# Tuning a nanobody against a Methanothrix glutaredoxin domain protein

The starting design was a nanobody that lay with its CDR3 loop along a strand of its target, a glutaredoxin domain-containing protein from Methanothrix. All structures and outcomes here were computed, and none was tested experimentally.

Target: MMERRALPGQILREDKMRKNILYAKRDCENGKRLARLLERAKLKFEKRDLESNEAISQLKSLGICSITSPVLLMDDNPIRFLDSSCFRTIGDKDLLAMIR

Starting nanobody: QVQLVESGGGLVQAGGTLKLSCAASGSISSFALMAWYRQAPGKQRELVASITDDGKTTYADSVKGRFTISKDNAENTLYLRMNSLKPEDTAVYYCKALQREGYIYIQYWGQGTQVTVSS

Predicted structure:
């Protein structure tokens, strides 16, 4: 058994698991595109309904106020997020490289 | 990795003034935006004020005319001057910095500083 000790407030490298949350409207094609790419990259993620009061409140509390479906939150240290403006110009190969 | 450390919180009577500081471990001139947020007990974190890299400011309606956000690029420090404090301003205040790299936004948050306004 290998034991690694985290400093207070830190995540051990071996237990590092980026928390990915995909916020999307129910019938959002770009949200489905991101979900497929996350699955192809074998990244775990949670889906949330972007129009729910809880999801909107969470995004606003994180400072994401101009909310357009989809939003991908990558809860690493530091927190990173990708918004929908990329879908007009970025192909799947490049988008996959950005989320991995 | 950028670190943000808030200071200047404390206990103050209604009508009082406090000045919060947020020291960054790196250059703040490279951030697209810096901001103050606050979270009162049992409530969601909310935006208080923001400042862009070119100096444009925004304020929550509840603090307009009372609070002033500013920054000092030479000292890598963000400030919030809070005048005419009310009990409703009681909260933990957090510093945020936003960096943009193409289509990816990167957020840095401080640990927060407690502000308590007594009646």

Numbering runs sequentially along each chain, without an antibody scheme. The binder's Tyr105 and Gln107 made backbone-to-backbone hydrogen bonds with the target's Phe81 and Ile79, respectively. Nearby in CDR3, Tyr103 reached toward the target's helices, while Ile104, Ile106 and Tyr108 lay along target residues 78 to 82. From the binder's framework, Tyr37, Arg45 and Trp109 met the target's Ser61 to Gly63 stretch.

## Round 1: Y103P

The binder's Tyr103, here changed to proline, had rested against the target's Ser85, Cys86, Ile90 and Met98 and hydrogen-bonded to Thr89. Judged against the starting design, the variant's predicted hold was neither firmer nor looser, so tyrosine stayed. Proline kept only Ile90 and Met98, suggesting that nonpolar contact mattered most here.

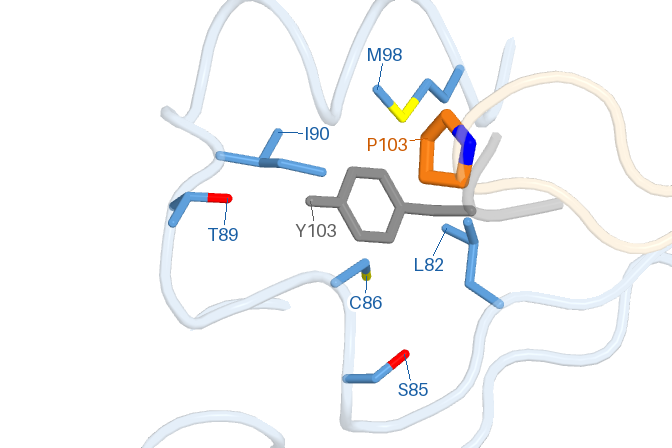
Y103P near target Cys86, Ile90 and Met98, with the old side chain gray, the new one orange and target residues blue. In every panel, a dashed line is a polar contact in that particular model; the text follows the consensus of the predictions, so the two can differ.

## Round 2: I106V

This edit trimmed a carbon from the binder's Ile106, which touched the target's Pro78 and Arg80. The model expected binding to hold steady, and isoleucine remained. Valine reached both partners, so the extra carbon seemed dispensable. Elsewhere, binder Gln44 gained a hydrogen bond to target Ser57.

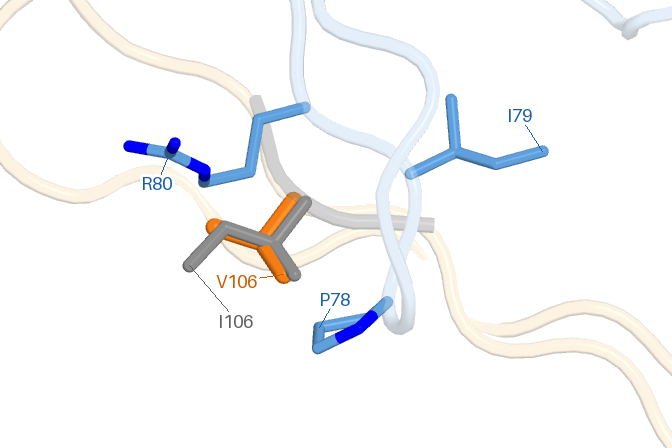
I106V beside target Pro78, Ile79 and Arg80.

## Round 3: Y103R

Arginine replaced the binder's Tyr103 against the target's Cys86, Ile90 and Met98. Relative to the best design so far, this made the predicted interaction far weaker, and it was dropped. The variant could not be placed reliably, but a charge probably suited this greasy patch poorly.

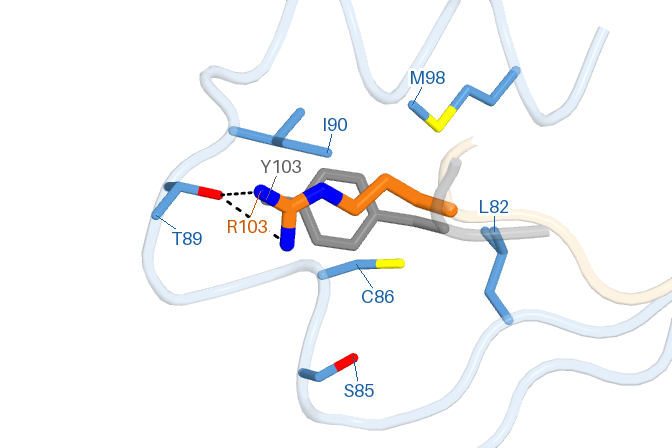
Y103R with target Cys86, Thr89, Ile90 and Met98.

## Round 4: I104L

The binder's Ile104, lying against the target's Arg80, Leu82 and Met98, became leucine. By prediction this was probably a better binder, and it became the best design so far. Leucine retained Arg80 and Leu82 but lost Met98, so the contacts did not explain the gain. Moving the branch away from the backbone may have eased the fit.

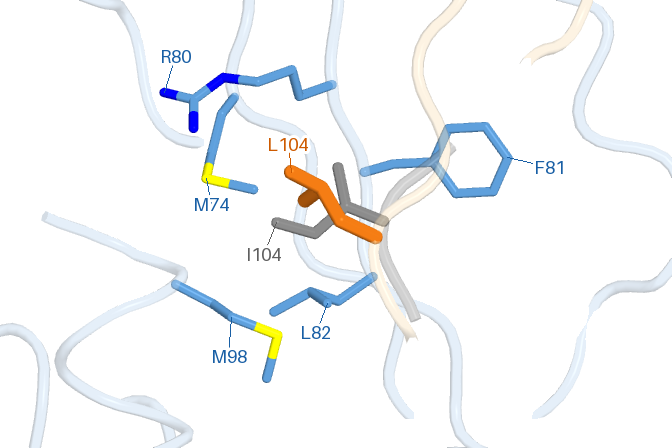
I104L among target Met74, Arg80, Leu82 and Met98.

## Round 5: Y103F

This edit removed the hydroxyl from the binder's Tyr103, which now touched the target's Cys86 and Ile90 and bonded to Thr89. Against the best design so far, the modelled grip was about the same, and tyrosine was retained. Phenylalanine met Ser85, Cys86 and Ile90 without the hydrogen bond, which apparently contributed little.

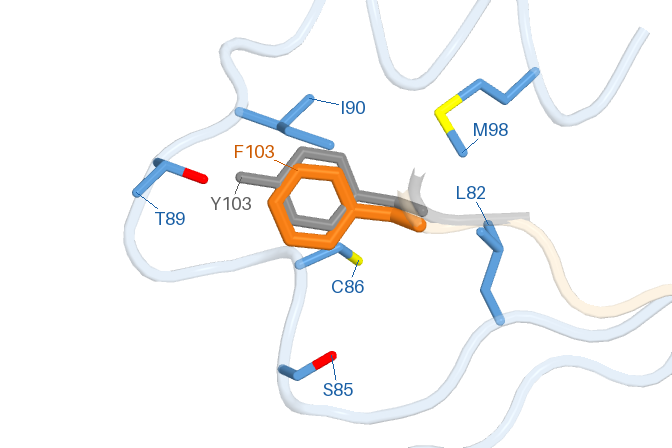
Y103F near target Ser85, Cys86, Thr89 and Ile90.

## Round 6: Y103R and Y108F

Two binder tyrosines changed: Tyr103, beside the target's Cys86, Thr89 and Ile90, to arginine, and Tyr108, on the target's Pro78, to phenylalanine. The model expected binding to fall sharply, and neither edit was kept. No dependable pose emerged. Arginine was the likelier cause given round 3, though Y108F was not tested alone.

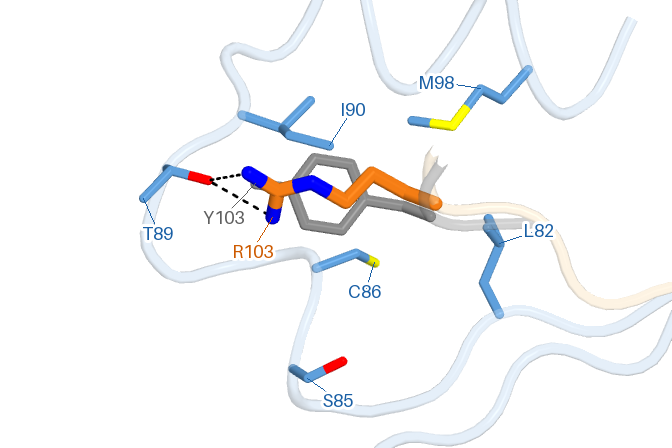
Y103R beside target Cys86, Thr89 and Ile90.

## Round 7: L104G

Glycine took away the side chain of the binder's Leu104, which had leaned on the target's Arg80 and Leu82. This made the computed interaction far weaker, so leucine stayed. The binding position became uncertain, plausibly because glycine both removed packing and loosened the backbone next to the paired strand.

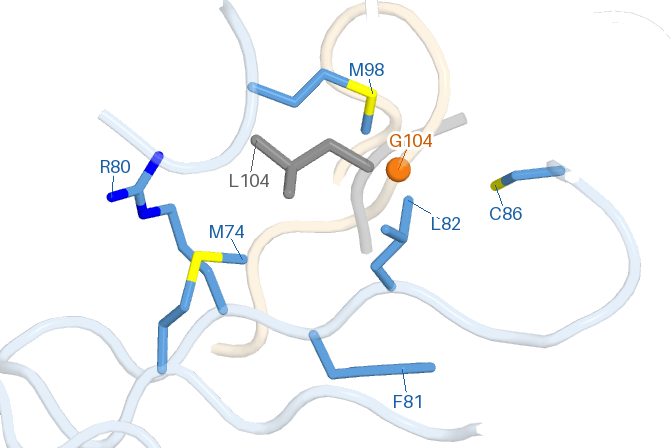
L104G with target Met74, Arg80 and Leu82.

## Round 8: Y105I and Y108A

The binder's Tyr105, over the target's Phe81 and Asp83, became isoleucine, while its Tyr108, on the target's Pro78, became alanine. The prediction marked this as probably a much worse binder, and it was set aside. There was no trustworthy pose to inspect. Losing two rings may have cost too much packing, but the effects could not be separated.

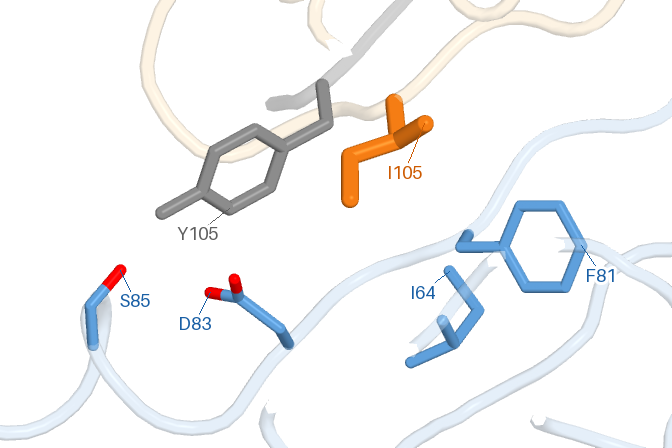
Y105I near target Ile64, Phe81 and Asp83.

## Round 9: L104P and Y105F

Proline replaced the binder's Leu104, which touched the target's Arg80 and Leu82, and phenylalanine replaced its Tyr105, which touched target Phe81 and Asp83. The predicted hold was far looser than that of the best design so far, and both edits were discarded. The model settled on no clear arrangement. Proline may have distorted the strand pairing, although it was not tried separately.

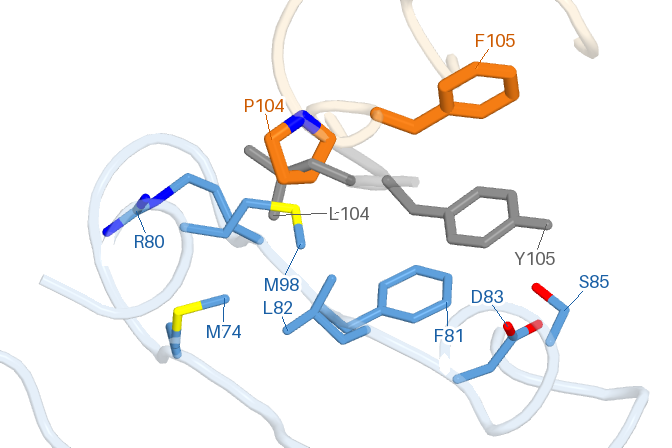
L104P and Y105F, laid onto the earlier design's pose, with target Arg80, Phe81, Leu82 and Asp83.

## Round 10: Y103R

With Leu104 in place, arginine alone replaced the binder's Tyr103 at the target's Cys86, Thr89 and Ile90. Binding was expected to fall steeply, and tyrosine stayed. Arginine kept those contacts, including a hydrogen bond to Thr89, so lost contacts were no explanation. The cost of partly burying a charge was a more plausible one.

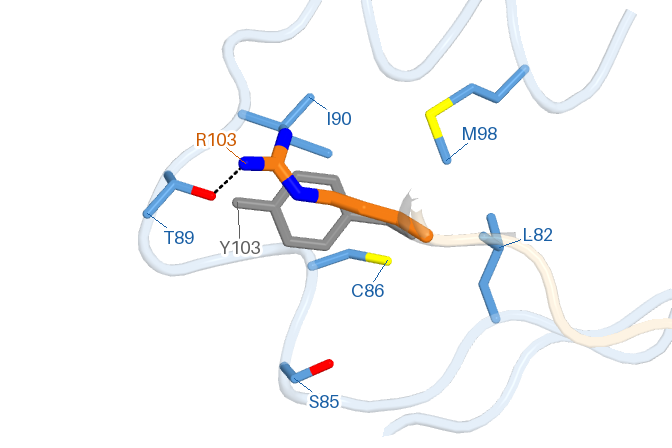
Y103R among target Cys86, Thr89, Ile90 and Met98.

## Round 11: Y103N

Asparagine was next to replace the binder's Tyr103 on that same target patch. It made the predicted interaction weaker, less drastically than arginine had, and was not kept. It still touched the target's Cys86 and Ile90 but lost the Thr89 bond. Since phenylalanine and proline had shed that bond harmlessly, asparagine's polarity was the likelier problem.

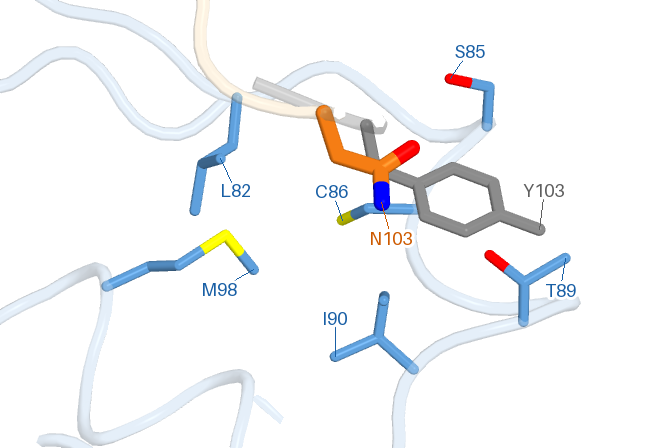
Y103N near target Cys86, Thr89 and Ile90.

## Round 12: D53S and Q107I

The binder's Asp53, in CDR2 with no lasting target contact, became serine, and its Gln107 became isoleucine. The glutamine had paired with the target's Ile79, touched Phe81 and hydrogen-bonded to the Leu62 backbone. The model rated this as probably a better binder, and both edits were carried forward.

Ile107 gave up the Leu62 bond, kept the backbone pairing and nestled against the target's Ile64, Ile79 and Phe81. Binder Lys96 also met target Gly63, while Ser53 stayed out of the interface. Filling a hydrophobic site was an attractive explanation, but neither edit was isolated.

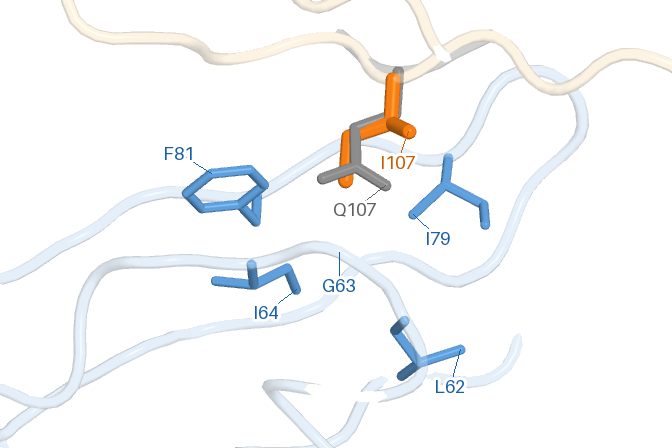
Q107I among target Leu62, Ile64, Ile79 and Phe81.

## Round 13: I107W

Tryptophan replaced the binder's Ile107 amid the target's Ile64, Ile79 and Phe81. Judged against the best design so far, the computed hold was much looser, so isoleucine remained. No reliable placement was found, and the double ring was probably too bulky for the site.

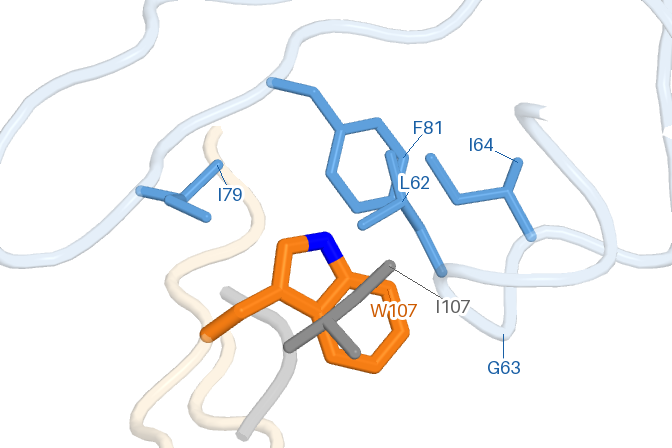
I107W with target Ile64, Ile79 and Phe81.

## Round 14: Y105L and Y108I

The binder's Tyr105, on the target's Phe81 and Asp83, became leucine, and its Tyr108, on the target's Pro78, became isoleucine. The model expected a large fall in binding, and the pair was dropped. Leu105 kept its packing and backbone bond with Phe81 but lost Asp83, while Ile108 had no consistent partner. Binder Tyr37, Lys96 and Trp109 also lost packing around target Leu62 and Gly63, though the first two gained backbone hydrogen bonds there. Either edit could have unsettled the interface.

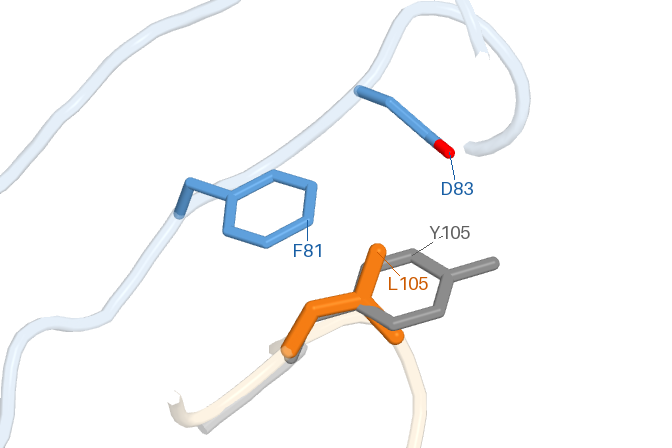
Y105L beside target Phe81 and Asp83.

## Round 15: Y105K

Lysine replaced the binder's Tyr105 over the target's Phe81 and Asp83. This made the predicted interaction stronger, and the variant became the best design so far. Lysine preserved both contacts and the backbone bond, and added a salt bridge to Asp83. Its hydrocarbon stem probably stood in for the ring while its charged tip complemented the acid.

Elsewhere, binder Ile107 reached target Gly63 and binder Trp109 bonded to the target's Leu62 backbone. The binder's Tyr37 and Leu98 lost their packing on target Gly63 and Phe81, respectively.

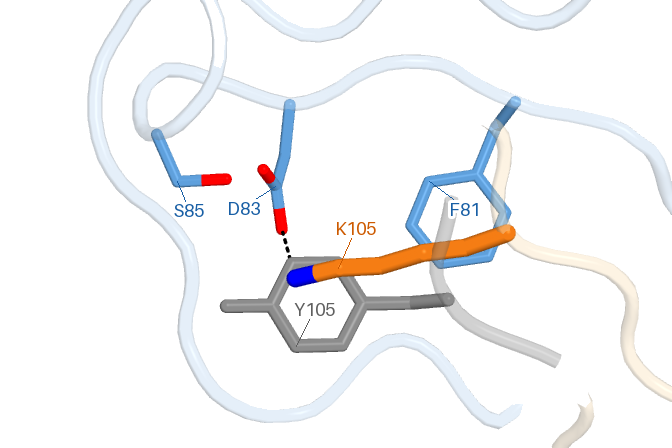
Y105K near target Phe81, Asp83 and Ser85.

## Round 16: Y103F

Phenylalanine again replaced the binder's Tyr103, now touching the target's Cys86, Ile90 and Met98 and bonded to Thr89. By prediction this was probably a neutral change, and it was not adopted. The ring kept its packing partners, again suggesting that the hydroxyl was optional.

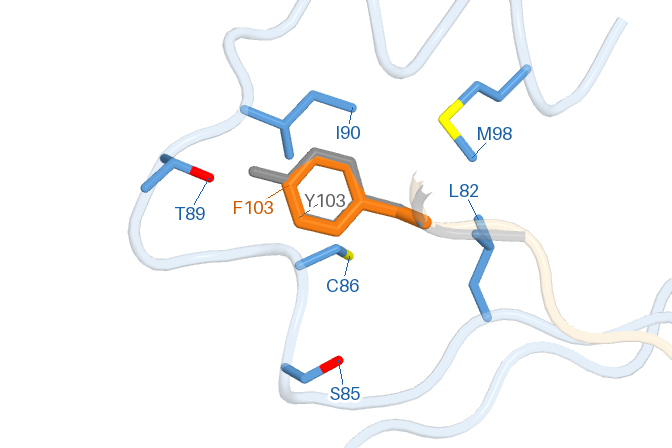
Y103F with target Cys86, Thr89, Ile90 and Met98.

## Round 17: I106T and I107P

The binder's Ile106, on the target's Pro78 and Arg80, became threonine. Its Ile107, paired with target Ile79 and also touching Gly63, Ile64 and Phe81, became proline. The variant's modelled hold was far looser, and both isoleucines stayed.

Thr106 kept only Pro78. Pro107 touched Ile79 and Phe81 but lost the backbone bond, as might be expected of a residue with no amide hydrogen. Binder Gln1, Leu104 and Lys105 lost contacts too, although Leu98 regained target Phe81. Broken strand pairing was a likely cause, with threonine's share unknown.

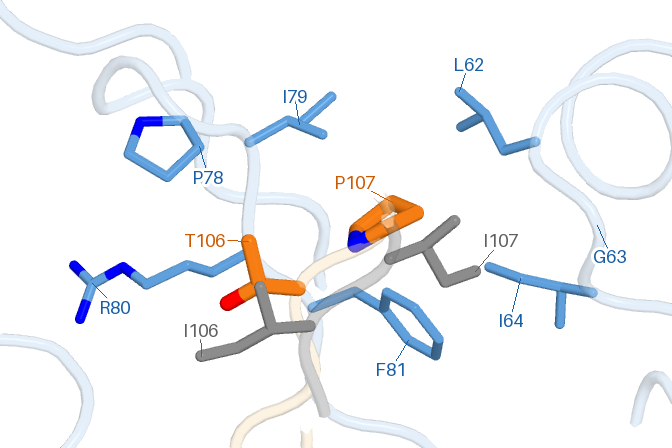
I106T and I107P along target Pro78, Ile79, Arg80 and Phe81.

## Round 18: S30G

The binder's Ser30, in CDR1 with no persistent target contact, became glycine. The model expected binding to stay level, and serine was kept. Glycine found no partner either, consistent with a position outside the interface.

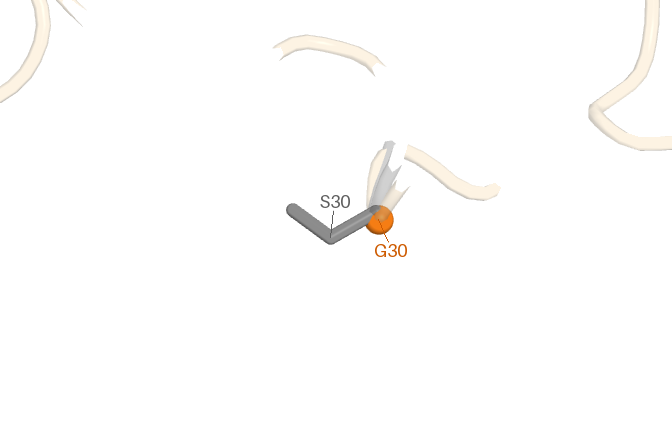
S30G, with no target residue close enough to draw.

## The best design and what the target wants

The best design overall came from round 15 and carried D53S, I104L, Y105K and Q107I. It was predicted to bind far better than the start, with a confidently modelled interface.

Final nanobody: QVQLVESGGGLVQAGGTLKLSCAASGSISSFALMAWYRQAPGKQRELVASITSDGKTTYADSVKGRFTISKDNAENTLYLRMNSLKPEDTAVYYCKALQREGYLKIIYWGQGTQVTVSS

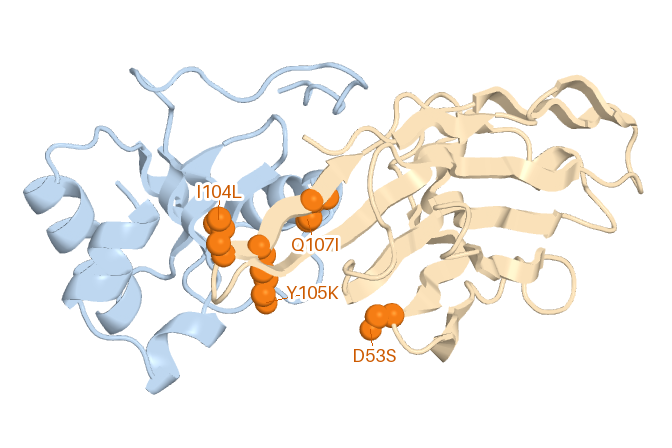
The final complex, with the target pale blue, the binder pale orange and side chains that differ from the start as orange spheres.

The predictions favored a CDR3 whose backbone paired with the target's Phe81 and Ile79 through binder positions 105 and 107. At 105 they favored lysine, which could lie on Phe81 and reach the target's Asp83. At 107 the favored design had a medium-sized hydrophobe, isoleucine, against target Ile64, Ile79 and Phe81, though it arrived together with D53S.

Binder position 104 did best with leucine, which ended up against target Met74 and Arg80. Position 103 accepted tyrosine, phenylalanine or proline on the nonpolar patch around target Ile90, and 106 accepted isoleucine or valine. Keeping binder Tyr108 on target Pro78 looked prudent, although it was only ever changed alongside another residue.

The predictions disfavored arginine or asparagine at 103, glycine at 104 and tryptophan at 107. They also went against both double edits that put proline at 104 or 107, where the binder's backbone ran along the target's strand.